Biochemist: The target is a DUF6894 family protein from Methylobacterium: MKRDLVEPSIGKQMQRFYFDVQNDEAETDHVGVLCRDLDGVRACAVRTAACIAAEEAALRSHYHIIIIVRNEDGQTVFKTSLHIASV

The starting binder is a nanobody: QVQLQESGGGLVQAGGSLRLSCAASGRTSILNFMGWFRQAPGKEREFVAAINIGFDQTYDADSVKGRFAISRDNAKNTVYLQMNSLKPEDTAVYYCAASARLNLRAVNPSKKYWGQGTQVTVSS

Here is the predicted structure of the unmutated complex.
């Protein structure tokens, strides 16, 4: 584990990102999540998809989840998808 | 399924403090957010605060900003609501809520897991 031995990090300049969920229905994120950088955006999007997938796996053998991340200007900056298919 | 159990409610004087706890059990690995809503008699249930489990990022309603703080103990699957500078208008039943979704405020109530609620009463 590395310690921060230098000046304060980029974390002082948090930005808000909005994580929309597309599955059987569209779920628009009106609240948003403050993230320090794109690594945080990816982690949050992937975790959200994984959590929804785990919840749905008890109910279905097939489904598809898309997370679309928008910045404060409404621009899509990241997209991830997860597909579950049980044989 | 997930079970949520609140504790810490009670009677307190205005200006006082209380700490609410919510312990999650069952399939807690599916949870992405945990948080608190409250409902005063004759009013709709309203959002209070939430925390993203993956990032420990917190969100507060404007009416409680600066007075309430949500936090989490990862080892115990437990979230806390520290309530300071309490006012009579904070009197309500406080409900723990959790979801696999990111945005507790916009999520349909039927897609949330709910606790049974704990009464908080603030006397003047």
């Amino acid at each position: 584990m590395k310690r921060d031995l230098v000046e304060p990090s980029i974390g002082k300049q948090m930005q808000r990102f909005y994580f929309d969920v597309q599955n059987d229905e569209a779920e628009t994120d009106h609240v948003g999540v403050l993230c320090r950088d794109l690594d945080g955006v990816r982690a949050c999007a992937v975790r959200t998809a994984a959590c929804i997938a785990a919840e749905e796996a008890a109910l279905r053998s097939h489904y598809h989840i898309i997370i679309i991340v928008r910045n404060e200007d409404g621009q899509t900056v990241f997209k991830t998808s997860l597909h579950i298919a049980s044989v | 399924q997930v079970q949520l159990q609140e504790s810490g409610g009670g009677l307190v004087q205005a200006g006082g403090s209380l700490r609410l706890s919510c312990a999650a059990s069952g399939r807690t690995s599916i949870l992405n957010f945990m948080g608190w809503f409250r409902q005063a008699p004759g009013k709709e249930r309203e959002f209070v605060a939430a925390i993203n489990i993956g990032f420990d990022q917190t969100y507060d309603a404007d009416s409680v900003k600066g007075r309430f703080a949500i936090s989490r103990d990862n080892a115990k699957n437990t979230v806390y609501l520290q309530m300071n500078s309490l006012k009579p208008e904070d009197t309500a039943v406080y409900y723990c809520a959790a979801s696999a979704r990111l945005n507790l405020r916009a999520v349909n109530p039927s897609k949330k897991y709910w606790g049974q609620g704990t009464q908080v009463t603030v006397s003047s």

Where do they meet?

Structural biologist: All structures and outcomes here come from computation rather than experiment. Numbering is sequential along each chain, not an antibody scheme. The binder's CDR1 lies against a target helix from Arg47 to Glu55, while CDR2 reaches target Val33 and Leu34 on a strand. CDR3 spans the helix and an acidic target loop carrying Glu25, Glu27 and Asp29.

Biochemist: Should A106D, in CDR3, be considered a downgrade from the start?

Structural biologist: No, a predicted upgrade. Ala106 only grazes target Thr28, whereas aspartate rests against target His30 and hydrogen-bonds to its backbone and side chain. Those bonds apparently outweigh the like charge of nearby target Asp29 and some packing lost by binder Ala100 and Leu102. This becomes the parent for the next round.

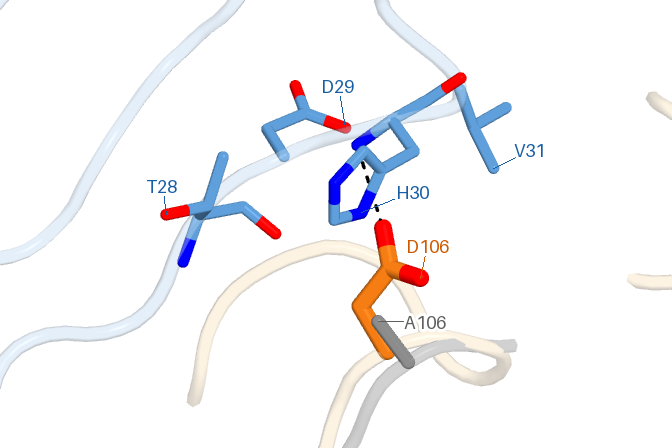
A106D, with the old side chain gray, the new one orange, and target Thr28, Asp29, His30 and Val31 blue. Throughout, dashed lines are the polar contacts of just the one model drawn; the text goes by what most predictions agree on, which may be fewer bonds.

Biochemist: Does A100G, also in CDR3, reduce affinity?

Structural biologist: Yes, predicted affinity decreases. Alanine's methyl sits against target Cys51 and Glu55, while glycine hardly reaches the helix. Lost packing, and perhaps a floppier loop, would explain it.

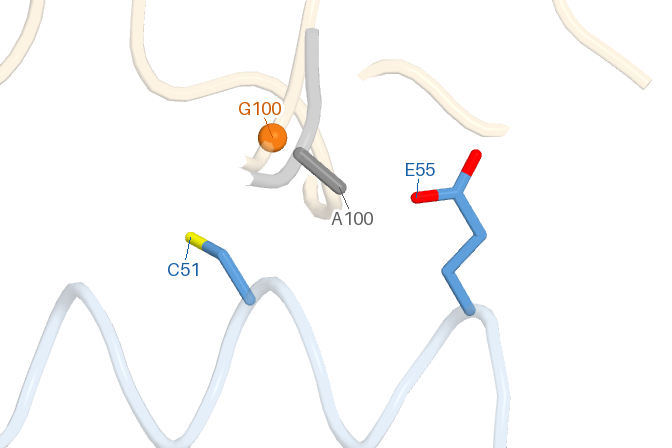
A100G beside target Cys51 and Glu55.

Biochemist: G54E in CDR2: good idea or bad for binding?

Structural biologist: Neither, really. Modelled binding holds steady, and the parent stays. Glycine only brushes target Arg47, and glutamate forms a salt bridge with it. However, binder Ile30, Asn32 and Phe55 each lose some helix packing, which may cancel the gain.

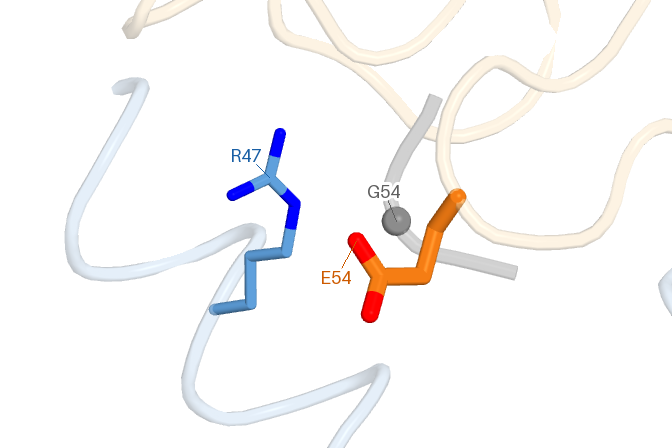
G54E beside target Arg47.

Biochemist: Is binding gained or reduced with L31W, in CDR1?

Structural biologist: Reduced, in the prediction. Either residue hydrogen-bonds to target Arg47 through its own backbone, so the large ring adds no contact. The cost may be indirect: binder Ala100 and Leu102 gain packing, but Ile30 and Tyr113 lose contacts with target Glu55, and Asn32 with target Cys51.

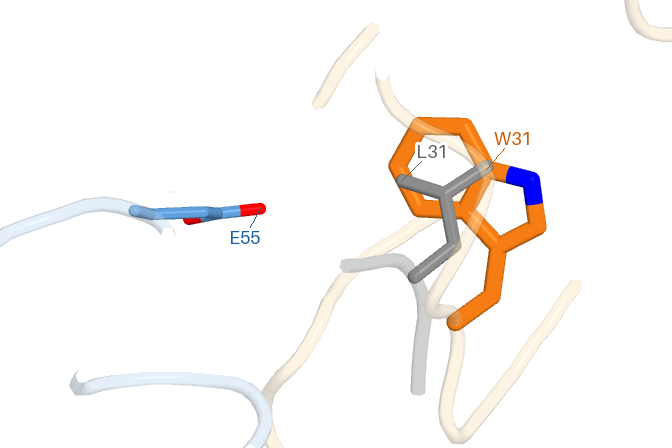
L31W with target Glu55.

Biochemist: Is Y113D, in CDR3, expected to increase affinity?

Structural biologist: No, a decrease is expected. Tyrosine hydrogen-bonds to target Glu55. Aspartate gives up that bond and puts a negative charge near the same carboxylate, probably repelling it.

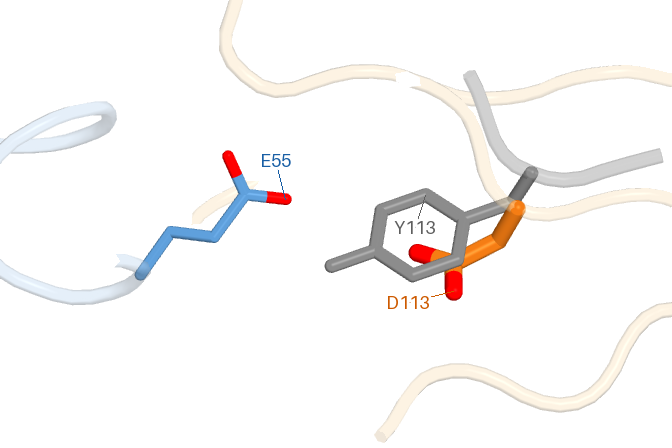
Y113D beside target Glu55.

Biochemist: Does L102F, in CDR3, count as a downgrade from the parent?

Structural biologist: Yes, a computed downgrade. The parent's leucine lies against target Val21, Glu27 and Asp29. Phenylalanine instead meets target Phe19, Val33, Cys44 and Thr48, while binder Asn32 loses its packing with target Cys51. The ring finds partners, but may be too bulky to sit comfortably.

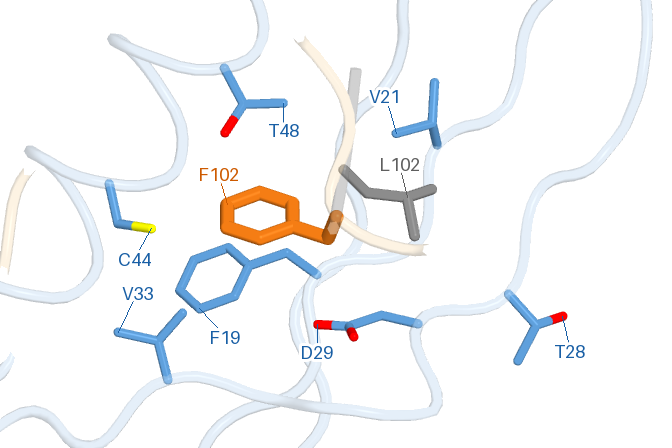
L102F among target Phe19, Val21, Asp29, Val33, Cys44 and Thr48.

Biochemist: Does the neighbouring mutation N103L reduce affinity?

Structural biologist: Yes, modelled affinity falls. Asparagine hydrogen-bonds to target Asp29 and leans on target Val31, whereas leucine holds no lasting contact. This spot seems to need the polar amide.

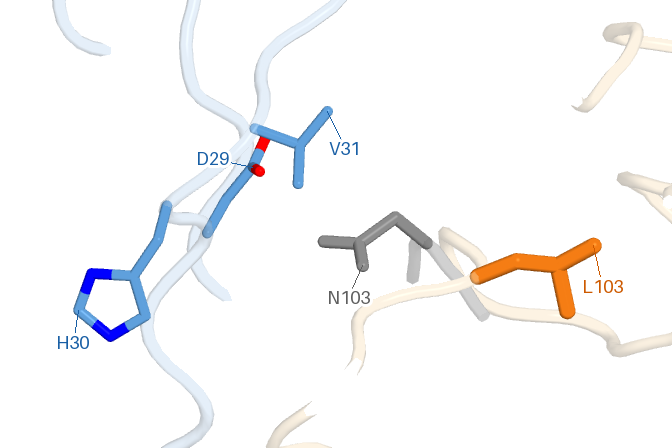
N103L with target Asp29, His30 and Val31.

Biochemist: How about Q57D in CDR2, good idea or bad?

Structural biologist: Bad idea; predicted binding drops. Like glutamine, aspartate touches target Leu34 and hydrogen-bonds to its backbone, and it adds contact with target Val33. Those contacts don't explain the drop, though farther away binder Asp106 loses its bond to the side chain of target His30.

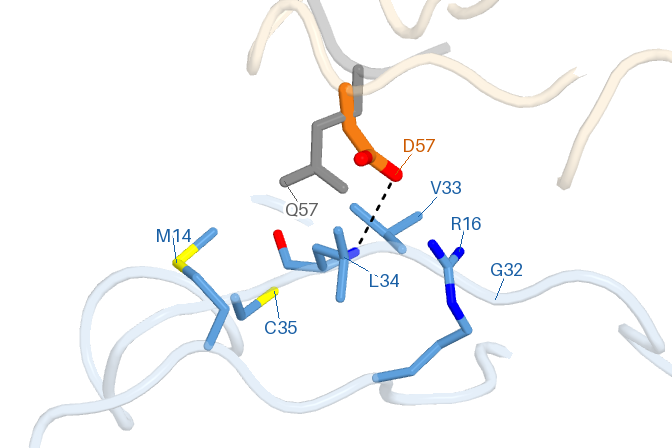
Q57D with target Met14, Arg16, Val33 and Leu34.

Biochemist: And is binding gained or reduced with Q57L?

Structural biologist: It is predicted to be reduced. Leucine cannot make glutamine's hydrogen bond to the target Leu34 backbone, and merely skims that residue and target Met14. Since aspartate keeps the bond and also fares worse, glutamine's length or neutrality may matter too.

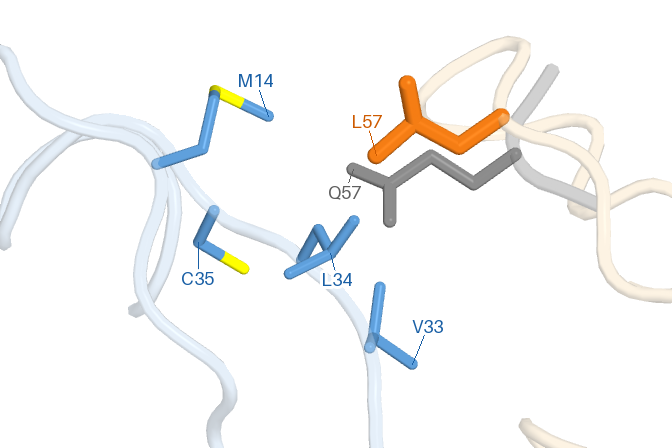
Q57L with target Met14, Val33, Leu34 and Cys35.

Biochemist: Back in CDR1, is L31I expected to increase affinity?

Structural biologist: No, essentially no change is expected, so the parent keeps leucine. The bond from the binder's backbone to target Arg47 persists. A side chain of similar size seems tolerated where tryptophan is not.

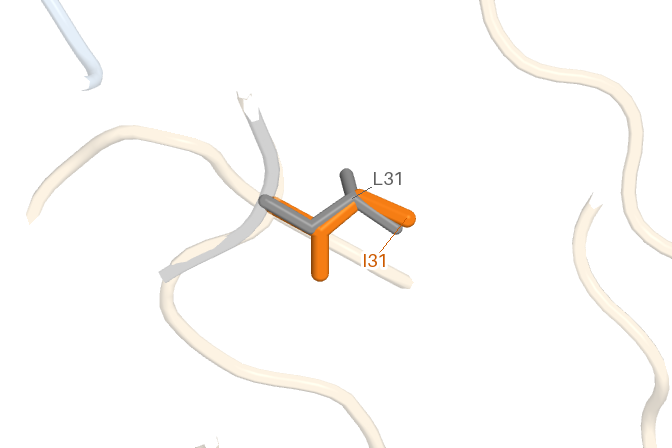
L31I, with no target residue near enough to draw.

Biochemist: Should D106Y, in CDR3, be considered a downgrade?

Structural biologist: Yes, a predicted downgrade. Tyrosine lies against target His30 and Val31 but forfeits aspartate's hydrogen bonds to His30. Ring packing apparently cannot replace them, even with the like charge near target Asp29 removed.

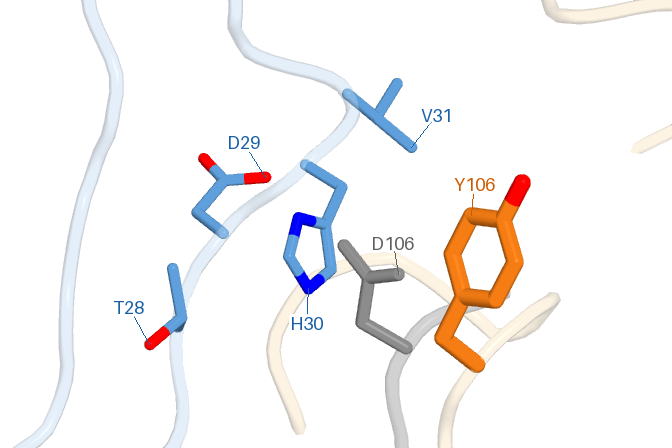
D106Y beside target Asp29, His30 and Val31.

Biochemist: Does L102Y reduce affinity?

Structural biologist: Yes, computed affinity decreases. Tyrosine trades leucine's contacts with target Val21, Glu27 and Asp29 for Phe19 and Thr48. Binder Arg101 also loses a salt bridge to target Glu56. As with phenylalanine, a ring here may crowd CDR3.

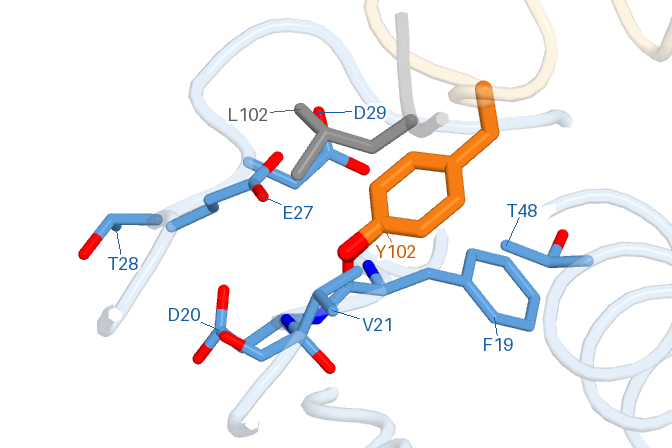
L102Y among target Phe19, Val21, Glu27, Asp29 and Thr48.

Biochemist: V107L in CDR3: good idea or bad?

Structural biologist: Bad idea; modelled binding drops. Valine just grazes target Glu27, and leucine finds no stable partner. The effect may be indirect, since contacts shift across CDR3: binder Leu102 and Lys111 gain some, while Arg101 loses its bridge to target Glu56 and Asp106 its bond to the target His30 side chain.

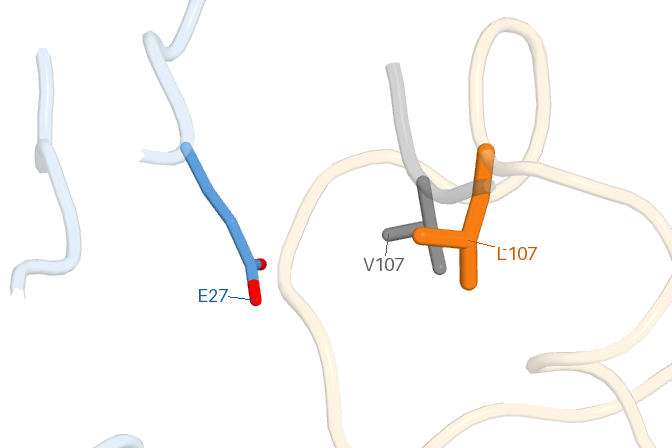
V107L with target Glu27.

Biochemist: Is binding gained or reduced with D106G?

Structural biologist: Reduced, by prediction. Glycine loses the hydrogen bonds and packing with target His30 and scarcely reaches target Val31. Alanine, tyrosine and glycine all trail aspartate, suggesting that polar contact with His30 is what counts.

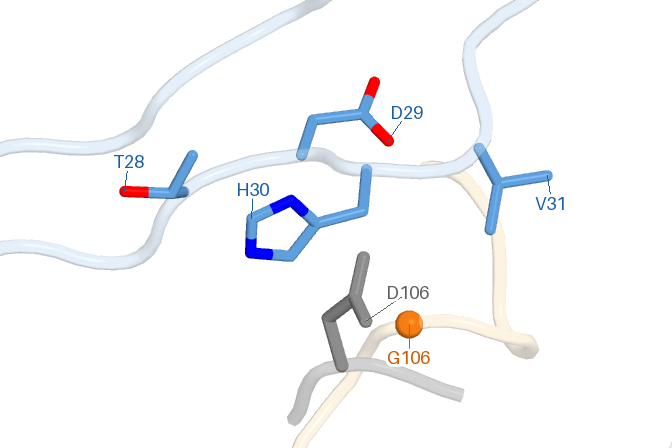
D106G beside target Asp29, His30 and Val31.

Biochemist: Is L102T expected to increase affinity?

Structural biologist: Yes, an increase is expected, and this becomes the parent. Threonine keeps leucine's contact with target Asp29 and meets target Phe19 in place of Val21 and Glu27. A small, partly polar side chain may suit this border between hydrophobic and acidic residues. Binder Asp106 loses its bond to the target His30 side chain, so that particular bond seems dispensable.

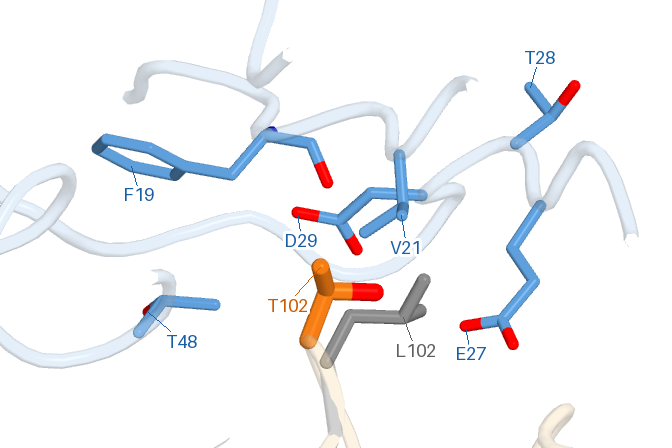
L102T among target Phe19, Val21, Glu27 and Asp29.

Biochemist: Would S29F, in CDR1, be a downgrade from that parent?

Structural biologist: No, a predicted upgrade, and it is kept. Serine only brushes target Cys51, while phenylalanine settles against target Ala54, plausibly covering hydrophobic helix surface. Other shifts may contribute: binder Gln1 gains a hydrogen bond to the target Glu55 backbone and Asn103 one to target Asp29, although binder Arg101 loses its salt bridge to Glu55.

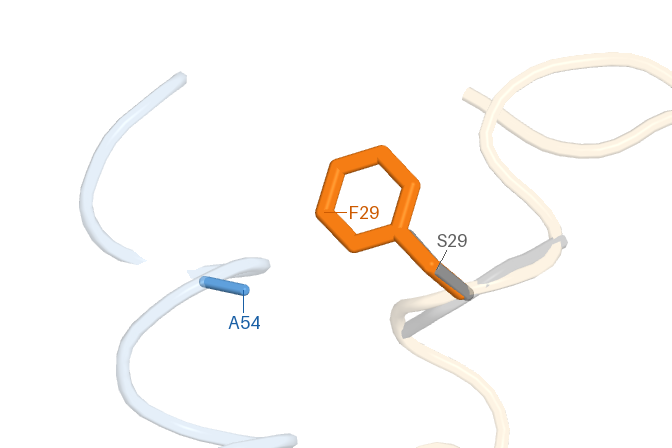
S29F beside target Ala54.

Biochemist: Which design comes out best overall?

Structural biologist: A106D/L102T/S29F, predicted to be far better than the start, with a confidently modelled interface: QVQLQESGGGLVQAGGSLRLSCAASGRTFILNFMGWFRQAPGKEREFVAAINIGFDQTYDADSVKGRFAISRDNAKNTVYLQMNSLKPEDTAVYYCAASARTNLRDVNPSKKYWGQGTQVTVSS

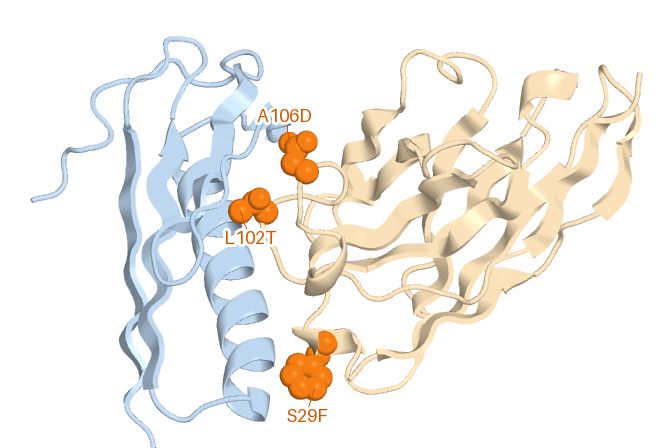
The final complex, with the target pale blue, the binder pale orange and the A106D/L102T/S29F side chains as orange spheres.

Biochemist: So what does this target want from a binder?

Structural biologist: Along the target helix, the predictions favor hydrophobic packing from binder Phe29, Ile30 and Ala100, with hydrogen bonds from Asn32 to target Arg47 and Thr48 and from Tyr113 to target Glu55. On the strand, they favor a neutral amide, binder Gln57, bonding to the target Leu34 backbone.

At the acidic loop, they favor a compact threonine at binder position 102, Asn103 bonding to target Asp29, and Asp106 bonding to the target His30 backbone. Binder Arg101 and Lys111 supply salt bridges, though no round tests them.

They disfavor aromatic rings at binder positions 31 and 102, glycine at 100 and 106, aspartate at 57 and 113, and leucine at 57, 103 and 107.